# Side-chain changes in a nanobody against a clostridial phosphatase

The target is a low molecular weight protein-tyrosine-phosphatase from Clostridium.

Target sequence: MVRVLFVCLGNICRSPMAEFLLKHLAKERGCDDQLIIDSAATSREEIGNPVHSGTVKKLAELHISCAGKRAAHITQCNWESYDYLLGMETSNLNNMTRILREADTKKMRRLLDFTKRPRDIADPWFTGDFEVTYNDIMEGCLAFLDDLEAKGLIQYKRKVQK

Starting nanobody, numbered sequentially along the chain: QVQLVETGGGLVQAGGSLRLSCAASGNSISKFVMGWYRQAPGKQRELVAAINSKGNTNYADSVQGRFTISRDNAKNAVYLQMNSLTPEDTAVYFCNAERRRRGYDGEFYDYWGQGTQVTVSS

Predicted structure:
């Protein structure tokens, strides 16, 4: 069982998108029973608020529901139990290190660090561009799943259709 | 730029109540998200309650319905009313103030008090 926590500033735009996209991809590949996937925020500002309408709309275009998801702070999670703490940008990692005193920083990586072009994922709250953010998150989720499979941490049970 | 001092801790019997106060100085808390955390020996520090600058509140499941966070911006203070206390509520309680830095760099200011001990005897 691999436990993954996606982290962004507010847990309303990027990390919920990553959470539900990875759940969807894992189901398509028949490995969803091998993963626990959740998301949280480094800031308390949005705690209890629903997913941002831009993310809801983008997920709905893919027939992915995020109903019931509310922003949660990382200190409300059992964060020590996760194998991966995946930030959307470098500031998420810096904030996690400051908030989670003595946490194992080896668990902390950016989602796009799993790709061939490591980089931050832009915050669509500021850019307004949920499509670019979606493309980045999808790239990262696909690379992350493939990395887990290549390391033998999960096993795909279905053919990936093209 | 913000100093936080907690008071109101102490020893109380199970089923009792306490009211914690957090006095802030150095800057107004009116624009801050204020919170109470607690840490028992050997455990992680956990969020107990938060109140944002608009007065919206959130609580840990373990304290929902028993604890109430409030703020008084005129007195530059935050409070935690703790009712129906159990020995599992025994911890050091910390006040926290969070404010987003200006711009879009993803950073925020974060200030902590020194903590006040709450001990609930059975």
């Amino acid at each position: 069982m691999v436990r993954v926590l996606f982290v962004c500033l507010g847990n309303i735009c990027r990390s919920p998108m990553a959470e539900f996209l990875l759940k969807h991809l894992a189901k398509e590949r028949g490995c969803d029973d091998q993963l626990i996937i959740d998301s949280a925020a480094t800031s308390r500002e949005e705690i209890g608020n629903p997913v941002h309408s831009g993310t809801v709309k983008k997920l709905a275009e893919l027939h992915i529901s995020c109903a019931g998801k509310r922003a949660a702070h990382i200190t409300q999670c059992n964060w020590e139990s996760y194998d991966y703490l995946l930030g959307m940008e470098t500031s998420n990692l810096n904030n996690m290190t400051r908030i989670l005193r003595e946490a194992d920083t080896k668990k902390m990586r950016r989602l796009l660090d799993f790709t061939k072009r490591p980089r931050d994922i832009a915050d669509p709250w500021f850019t307004g561009d949920f499509e670019v953010t979606y493309n980045d998150i999808m790239e990262g989720c696909l690379a992350f799943l493939d990395d887990l499979e290549a390391k033998g941490l999960i096993q795909y049970k279905r053919k990936v259709q093209k | 730029q913000v100093q936080l001092v907690e008071t109101g801790g102490g020893l109380v019997q199970a089923g009792g109540s306490l009211r914690l106060s957090c006095a802030a100085s150095g800057n107004s808390i009116s624009k801050f998200v204020m919170g109470w955390y607690r840490q028992a020996p050997g455990k992680q520090r956990e969020l107990v309650a938060a109140i944002n600058s608009k007065g919206n509140t959130n609580y840990a499941d373990s304290v929902q319905g028993r604890f109430t966070i409030s703020r008084d911006n005129a007195k530059n203070a935050v409070y935690l009313q703790m009712n129906s206390l159990t020995p599992e509520d025994t911890a050091v309680y910390f006040c926290n103030a969070e404010r987003r830095r200006r711009g879009y760099d993803g950073e925020f200011y974060d200030y902590w008090g020194q903590g006040t001990q709450v001990t609930v005897s059975s």

Every structure and binding outcome here comes from computation, with no experimental measurement behind it.

## Step 1: N52K and F108L

With N52K in CDR2 and F108L in CDR3, predicted binding improves greatly. N52 only grazed target E45, whereas the longer lysine packs against it and hydrogen-bonds to its backbone.

Leucine keeps the phenylalanine's packing on target L9, T42, S43 and N95, gives up packing on R98 and I99, and adds a backbone hydrogen bond to N95. Nearby, binder E107 gains a hydrogen bond to target N94, while binder D110 loses its salt bridge to R98. Either substitution could drive the gain, and both enter the new parent.

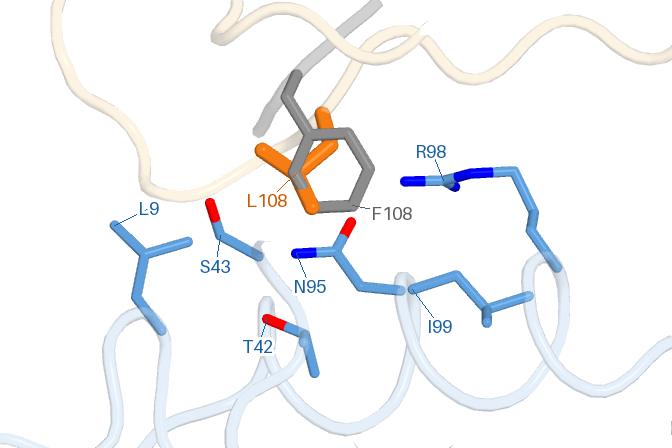
F108L beside target L9, T42, S43 and N95, with the old side chain gray, the new one orange and target residues blue. Dashes in these pictures mark polar contacts in a single prediction; the discussion ignores those that don't recur across predictions.

## Step 2: D105F and L108Y

The calculation strongly disfavors D105F and L108Y, both in CDR3. In the parent, D105 skims target E89 and S91, and L108 rests against L9, T42, S43 and N95. The variant has no reliable bound structure. Two added rings may crowd the loop, but their effects cannot be separated. The parent stays.

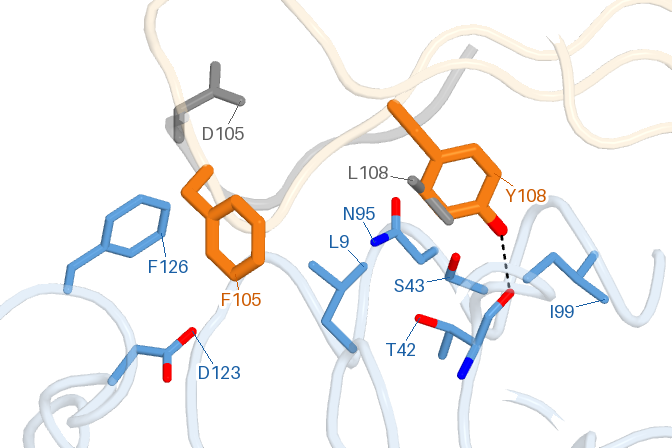
L108Y and D105F with target L9, T42, N95 and F126.

## Step 3: N96R and E98R

Predicted binding falls sharply with N96R and E98R in CDR3. Both original residues hydrogen-bond to target R44, and E98 also forms a salt bridge with it and a hydrogen bond to S43. Two arginines would bring bulk and positive charge against a positive partner, which plausibly explains why no convincing complex emerges. Neither is kept.

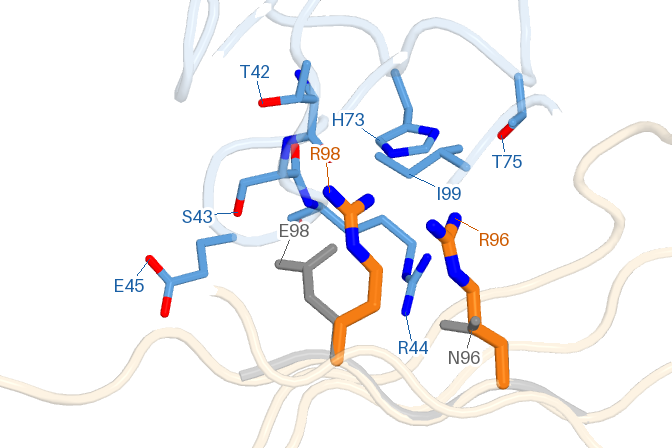
E98R and N96R laid onto the parent's pose, near target S43, R44 and E45.

## Step 4: R102G and L108Y

R102G with L108Y, again in CDR3, is heavily disfavored by the calculation and dropped. R102 has no stable target contact, though glycine could loosen the loop. Tyrosine again displaces the leucine that lies against target L9 and N95, and again the binder cannot be placed with confidence. Suspicion falls on this shared substitution.

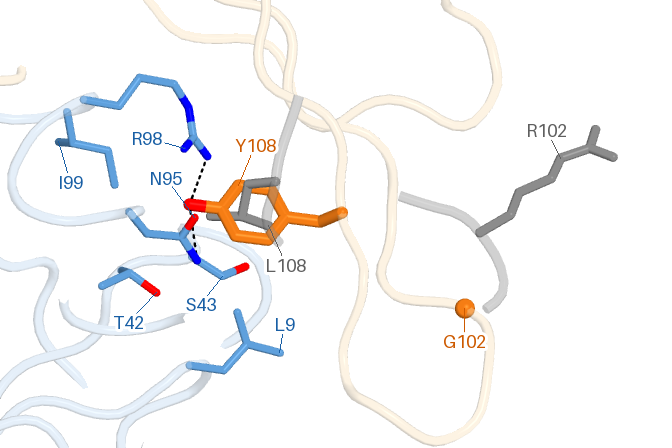
L108Y and R102G with target L9, T42, N95 and R98.

## Step 5: V33T and R100Q

Combining V33T in CDR1 with R100Q in CDR3 greatly reduces predicted binding. V33 packs on target R44 and E45, with a backbone hydrogen bond to R44, and R100 forms a salt bridge to E45. Threonine makes the packing surface more polar, while glutamine removes the charge. Either might explain the lack of a dependable pose, and the parent stands.

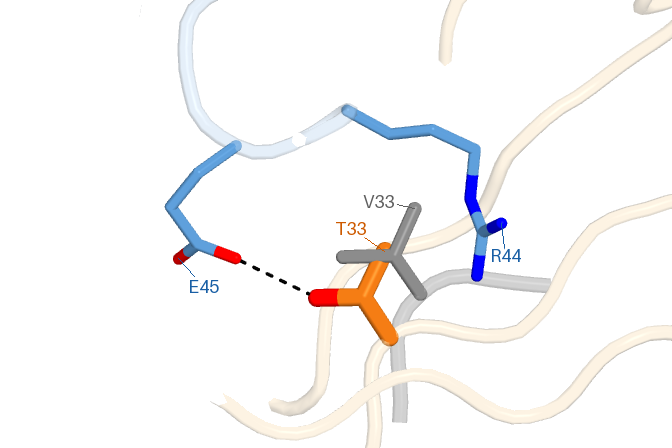
V33T beside target R44 and E45.

## Step 6: N58V and D110K

The pair N58V in CDR2 and D110K in CDR3 is strongly disfavored by the calculation. N58 packs on target I47 and hydrogen-bonds to Q76, a bond valine's side chain cannot make. D110 only brushes target I99, but a lysine here might repel neighboring R98. The binding mode becomes uncertain, and the pair is discarded.

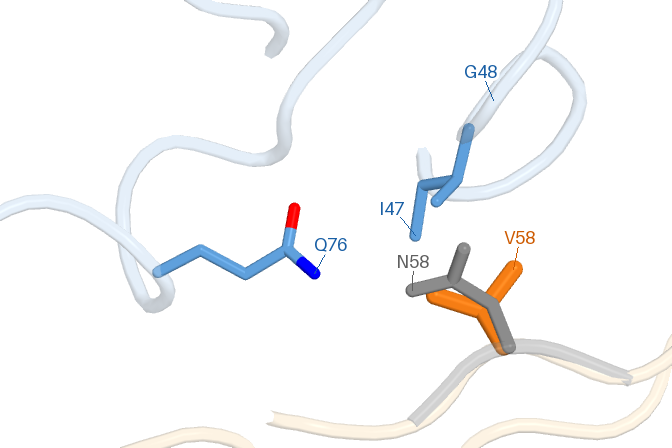
N58V laid onto the parent's pose, near target I47, G48 and Q76.

## Step 7: K52N and L108Y

Predicted binding drops steeply with K52N and L108Y, so the parent is retained. The reversion removes the lysine that reaches target E45, and no reliable complex is found.

This variant differs from the starting nanobody by just one hydroxyl group, having tyrosine instead of phenylalanine at 108. Since the start has a defined interface, the hydroxyl probably fits poorly in the site around target L9.

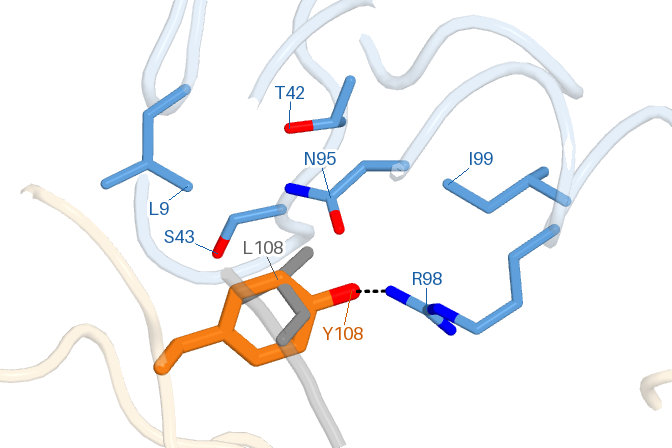
L108Y among target L9, T42, S43 and N95.

## Step 8: K54D and D105S

The calculation favors K54D in CDR2 together with D105S in CDR3, and they join the parent. Position 54 makes no lasting target contact before or after, and serine loses the aspartate's faint touch on target E89 and S91.

Elsewhere, binder framework residue Y37 shifts its hydrogen bond from target T75 to H73, and binder L47 gains a backbone bond to T75. Binder N58 loses its bond to target Q76, and V33 its packing on E45. Removing an acid near target E89 may help, but the contacts offer no clear cause.

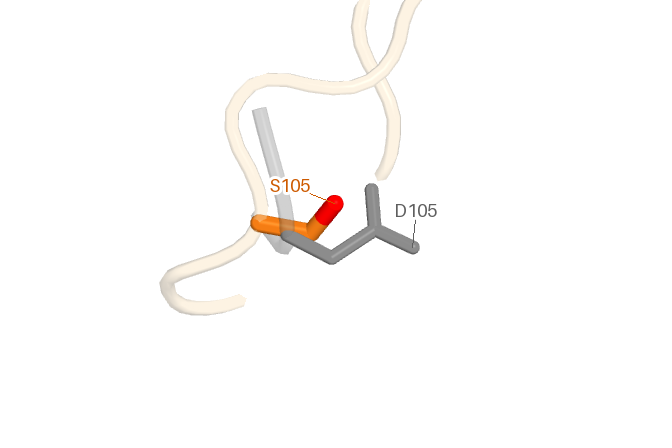
D105S, with no target residue close enough to draw.

## Step 9: Y104N and G106I

Y104N and G106I in CDR3 bring a large reduction in predicted binding. Asparagine loses the tyrosine's packing on target F126. Isoleucine takes up contact with F126, but the backbone hydrogen bond from glycine to target N95 disappears, as do binder Y37's contacts with H73. A branched side chain may distort a loop shape that glycine permits. The parent stays.

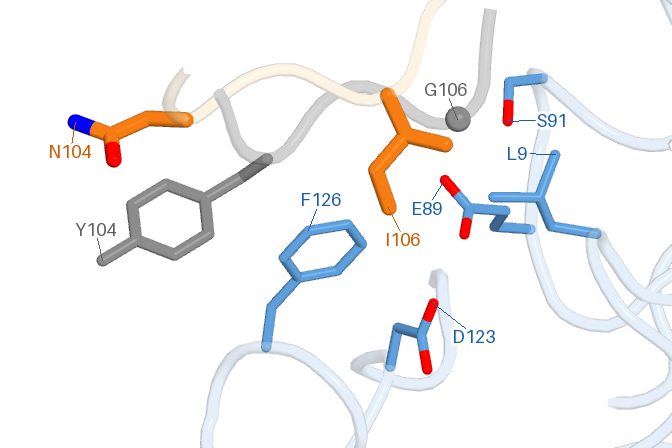
G106I and Y104N with target E89, S91 and F126.

## Step 10: S53T and Y109L

Predicted binding is improved by S53T in CDR2 and Y109L in CDR3, and both are carried forward. Neither position contacts the target consistently, before or after, so the contacts do not explain the gain. Each neighbors a contacting binder residue, K52 or L108, making an effect on loop shape conceivable.

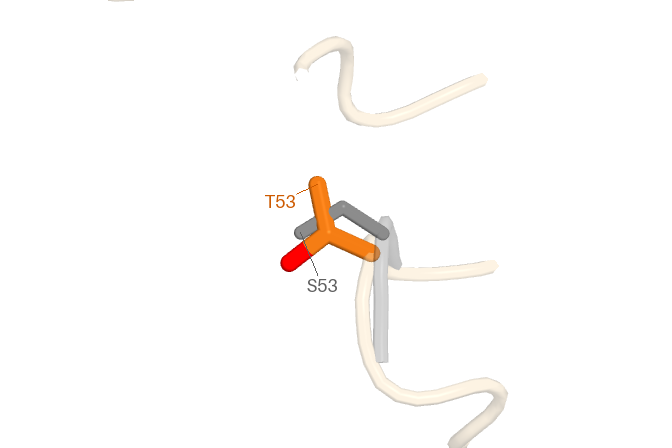
S53T, with no target residue near enough to show.

## Step 11: M34E and N58M

M34E in CDR1 plus N58M in CDR2 is disfavored by the calculation and set aside. Position 34 still only grazes target R44, and methionine at 58 preserves packing on target I47. In the framework, binder Y37 loses its hydrogen bond to target H73, and Q44 trades its N78 contacts for a bond to the C77 backbone. Position 34 typically faces a nanobody's core, where a charge could be unsettling.

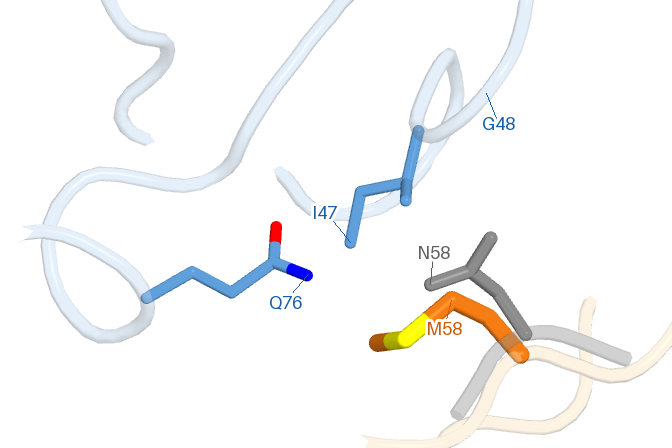
N58M beside target I47, G48 and Q76.

## Step 12: N56S and Y104S

With N56S in CDR2 and Y104S in CDR3, predicted binding is essentially unchanged, and the parent is kept. Position 56 has no persistent contact either way, while serine at 104 gives up packing on target F126. That packing therefore looks dispensable, pointing toward G106I as the likelier problem in step 9.

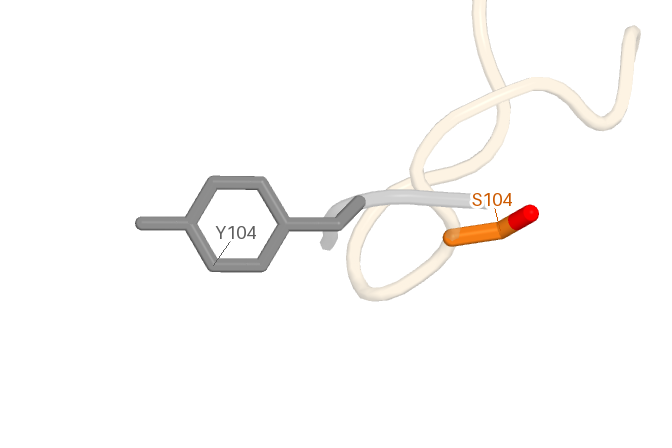
Y104S, with the old binder laid onto the new pose and no target residue close enough to draw.

## Step 13: M34F and G35E

A large loss of predicted binding follows M34F and G35E in CDR1. Both original residues lie at the fringe of target R44. Glutamate might seem a good partner for that arginine, yet no credible complex forms. The added bulk may disturb the binder's core or crowd R44. Both are dropped.

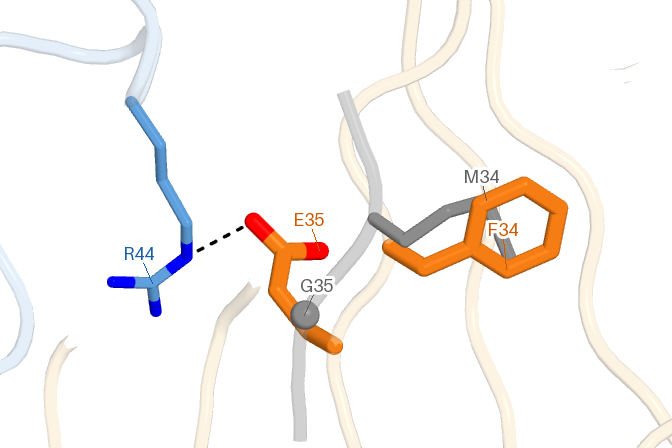
G35E and M34F beside target R44.

## Step 14: E107Y and L108P

The calculation comes out firmly against E107Y with L108P in CDR3. E107 packs on target S91 and hydrogen-bonds to N94, and the backbone of L108 by now bonds to both N95 and R98. Proline lacks an amide hydrogen and restricts the backbone, while tyrosine replaces an acid with a bulky ring. Either could account for the unresolved pose, and the parent remains.

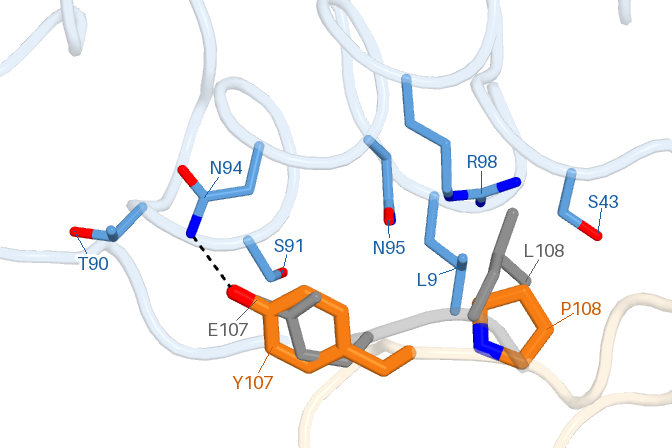
L108P and E107Y with target S91, N94, N95 and R98.

## Step 15: G106L and L108Q

Predicted binding is much reduced by G106L and L108Q in CDR3, and neither is adopted. Leucine at 106 loses the backbone bond to target N95 and makes only glancing contacts. Glutamine gains hydrogen bonds to target T42, but loses packing on L9 and S43 and another backbone bond to N95. Binder Y37 also lets go of target H73. The new polar bonds apparently cannot repay these losses.

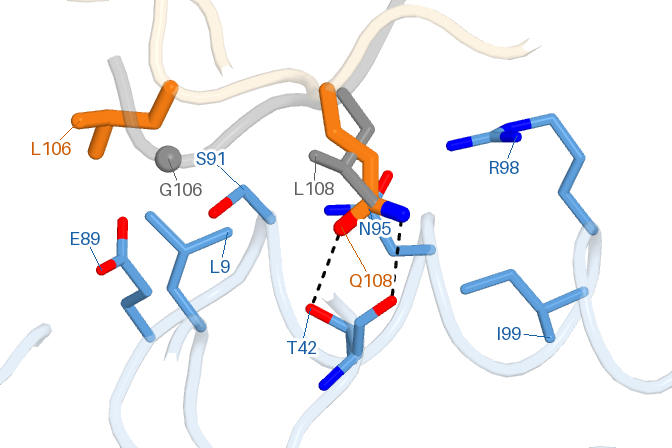
L108Q and G106L with target L9, T42, S91 and N95.

## Step 16: E98L and L108G

E98L and L108G in CDR3 are strongly disfavored by the calculation. Leucine at 98 can form neither the salt bridge to target R44 nor the side-chain hydrogen bond to S43. Glycine at 108 leaves no side chain to pack on target L9. With two likely anchors removed together, no trustworthy pose remains, and the parent is unchanged.

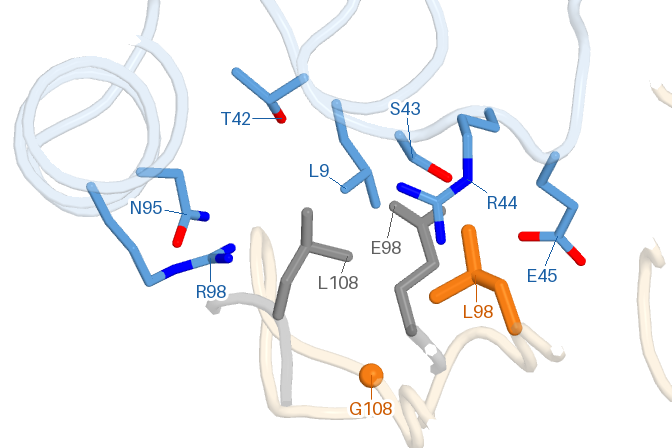
E98L and L108G with target L9, S43, R44 and N95.

## Step 17: M34A and L108R

M34A in CDR1 and L108R in CDR3 sharply reduce predicted binding, so the parent stays. M34 scarcely reaches target R44, but alanine could leave a cavity within the binder. Arginine would put a long, positive side chain against target L9 and near R98. The complex cannot be modelled confidently, leaving either explanation open.

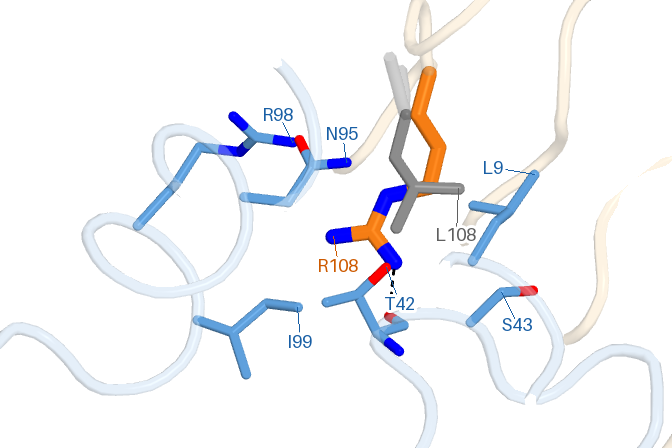
L108R among target L9, T42, N95 and R98.

## What the predictions favor at this target

The best design is the parent from step 10, carrying N52K, S53T, K54D, D105S, F108L and Y109L. Its interface is modelled with confidence, and its predicted binding is far better than the start's.

Final sequence: QVQLVETGGGLVQAGGSLRLSCAASGNSISKFVMGWYRQAPGKQRELVAAIKTDGNTNYADSVQGRFTISRDNAKNAVYLQMNSLTPEDTAVYFCNAERRRRGYSGELLDYWGQGTQVTVSS

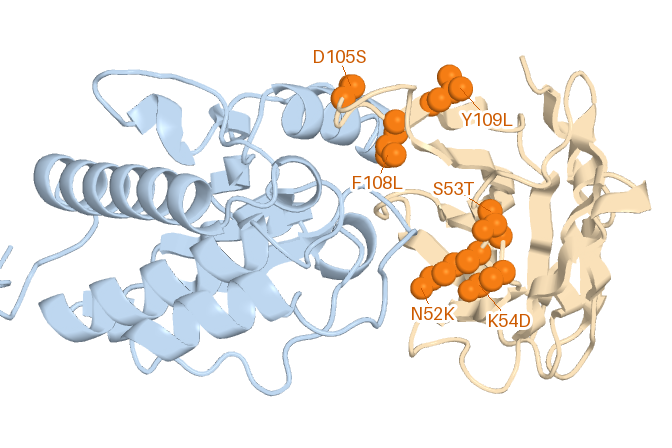
The final complex, with the target pale blue, the binder pale orange and side chains that differ from the start as orange spheres.

Because substitutions came in pairs, preferences at single positions are inferences. Target R44 is the hub of the modelled interface, and the predictions favor surrounding it with an acid at binder 98, hydrogen-bonding N96 and Y37, and nonpolar V33. Target E45 suits long, basic side chains, supplied by binder K52 and R100.

On the site formed by target L9, T42, S43 and N95, the predictions favor a medium-sized hydrophobic residue, leucine, at binder 108. Keep G106 and E107 beside it for their hydrogen bonds to target N95 and N94, and D110 for its salt bridge to R98, present again in the final model. Binder framework residues Y37, Q44 and L47 extend the interface across target H73 to E80, while binder Y104 appears replaceable.

The predictions argue against positive charge at binder 96 and 98, bulky residues at 106, and tyrosine, glutamine, arginine, proline or glycine at 108. Every variant that replaces binder M34 also fares worse, so it is best left in place despite its slight contact with the target.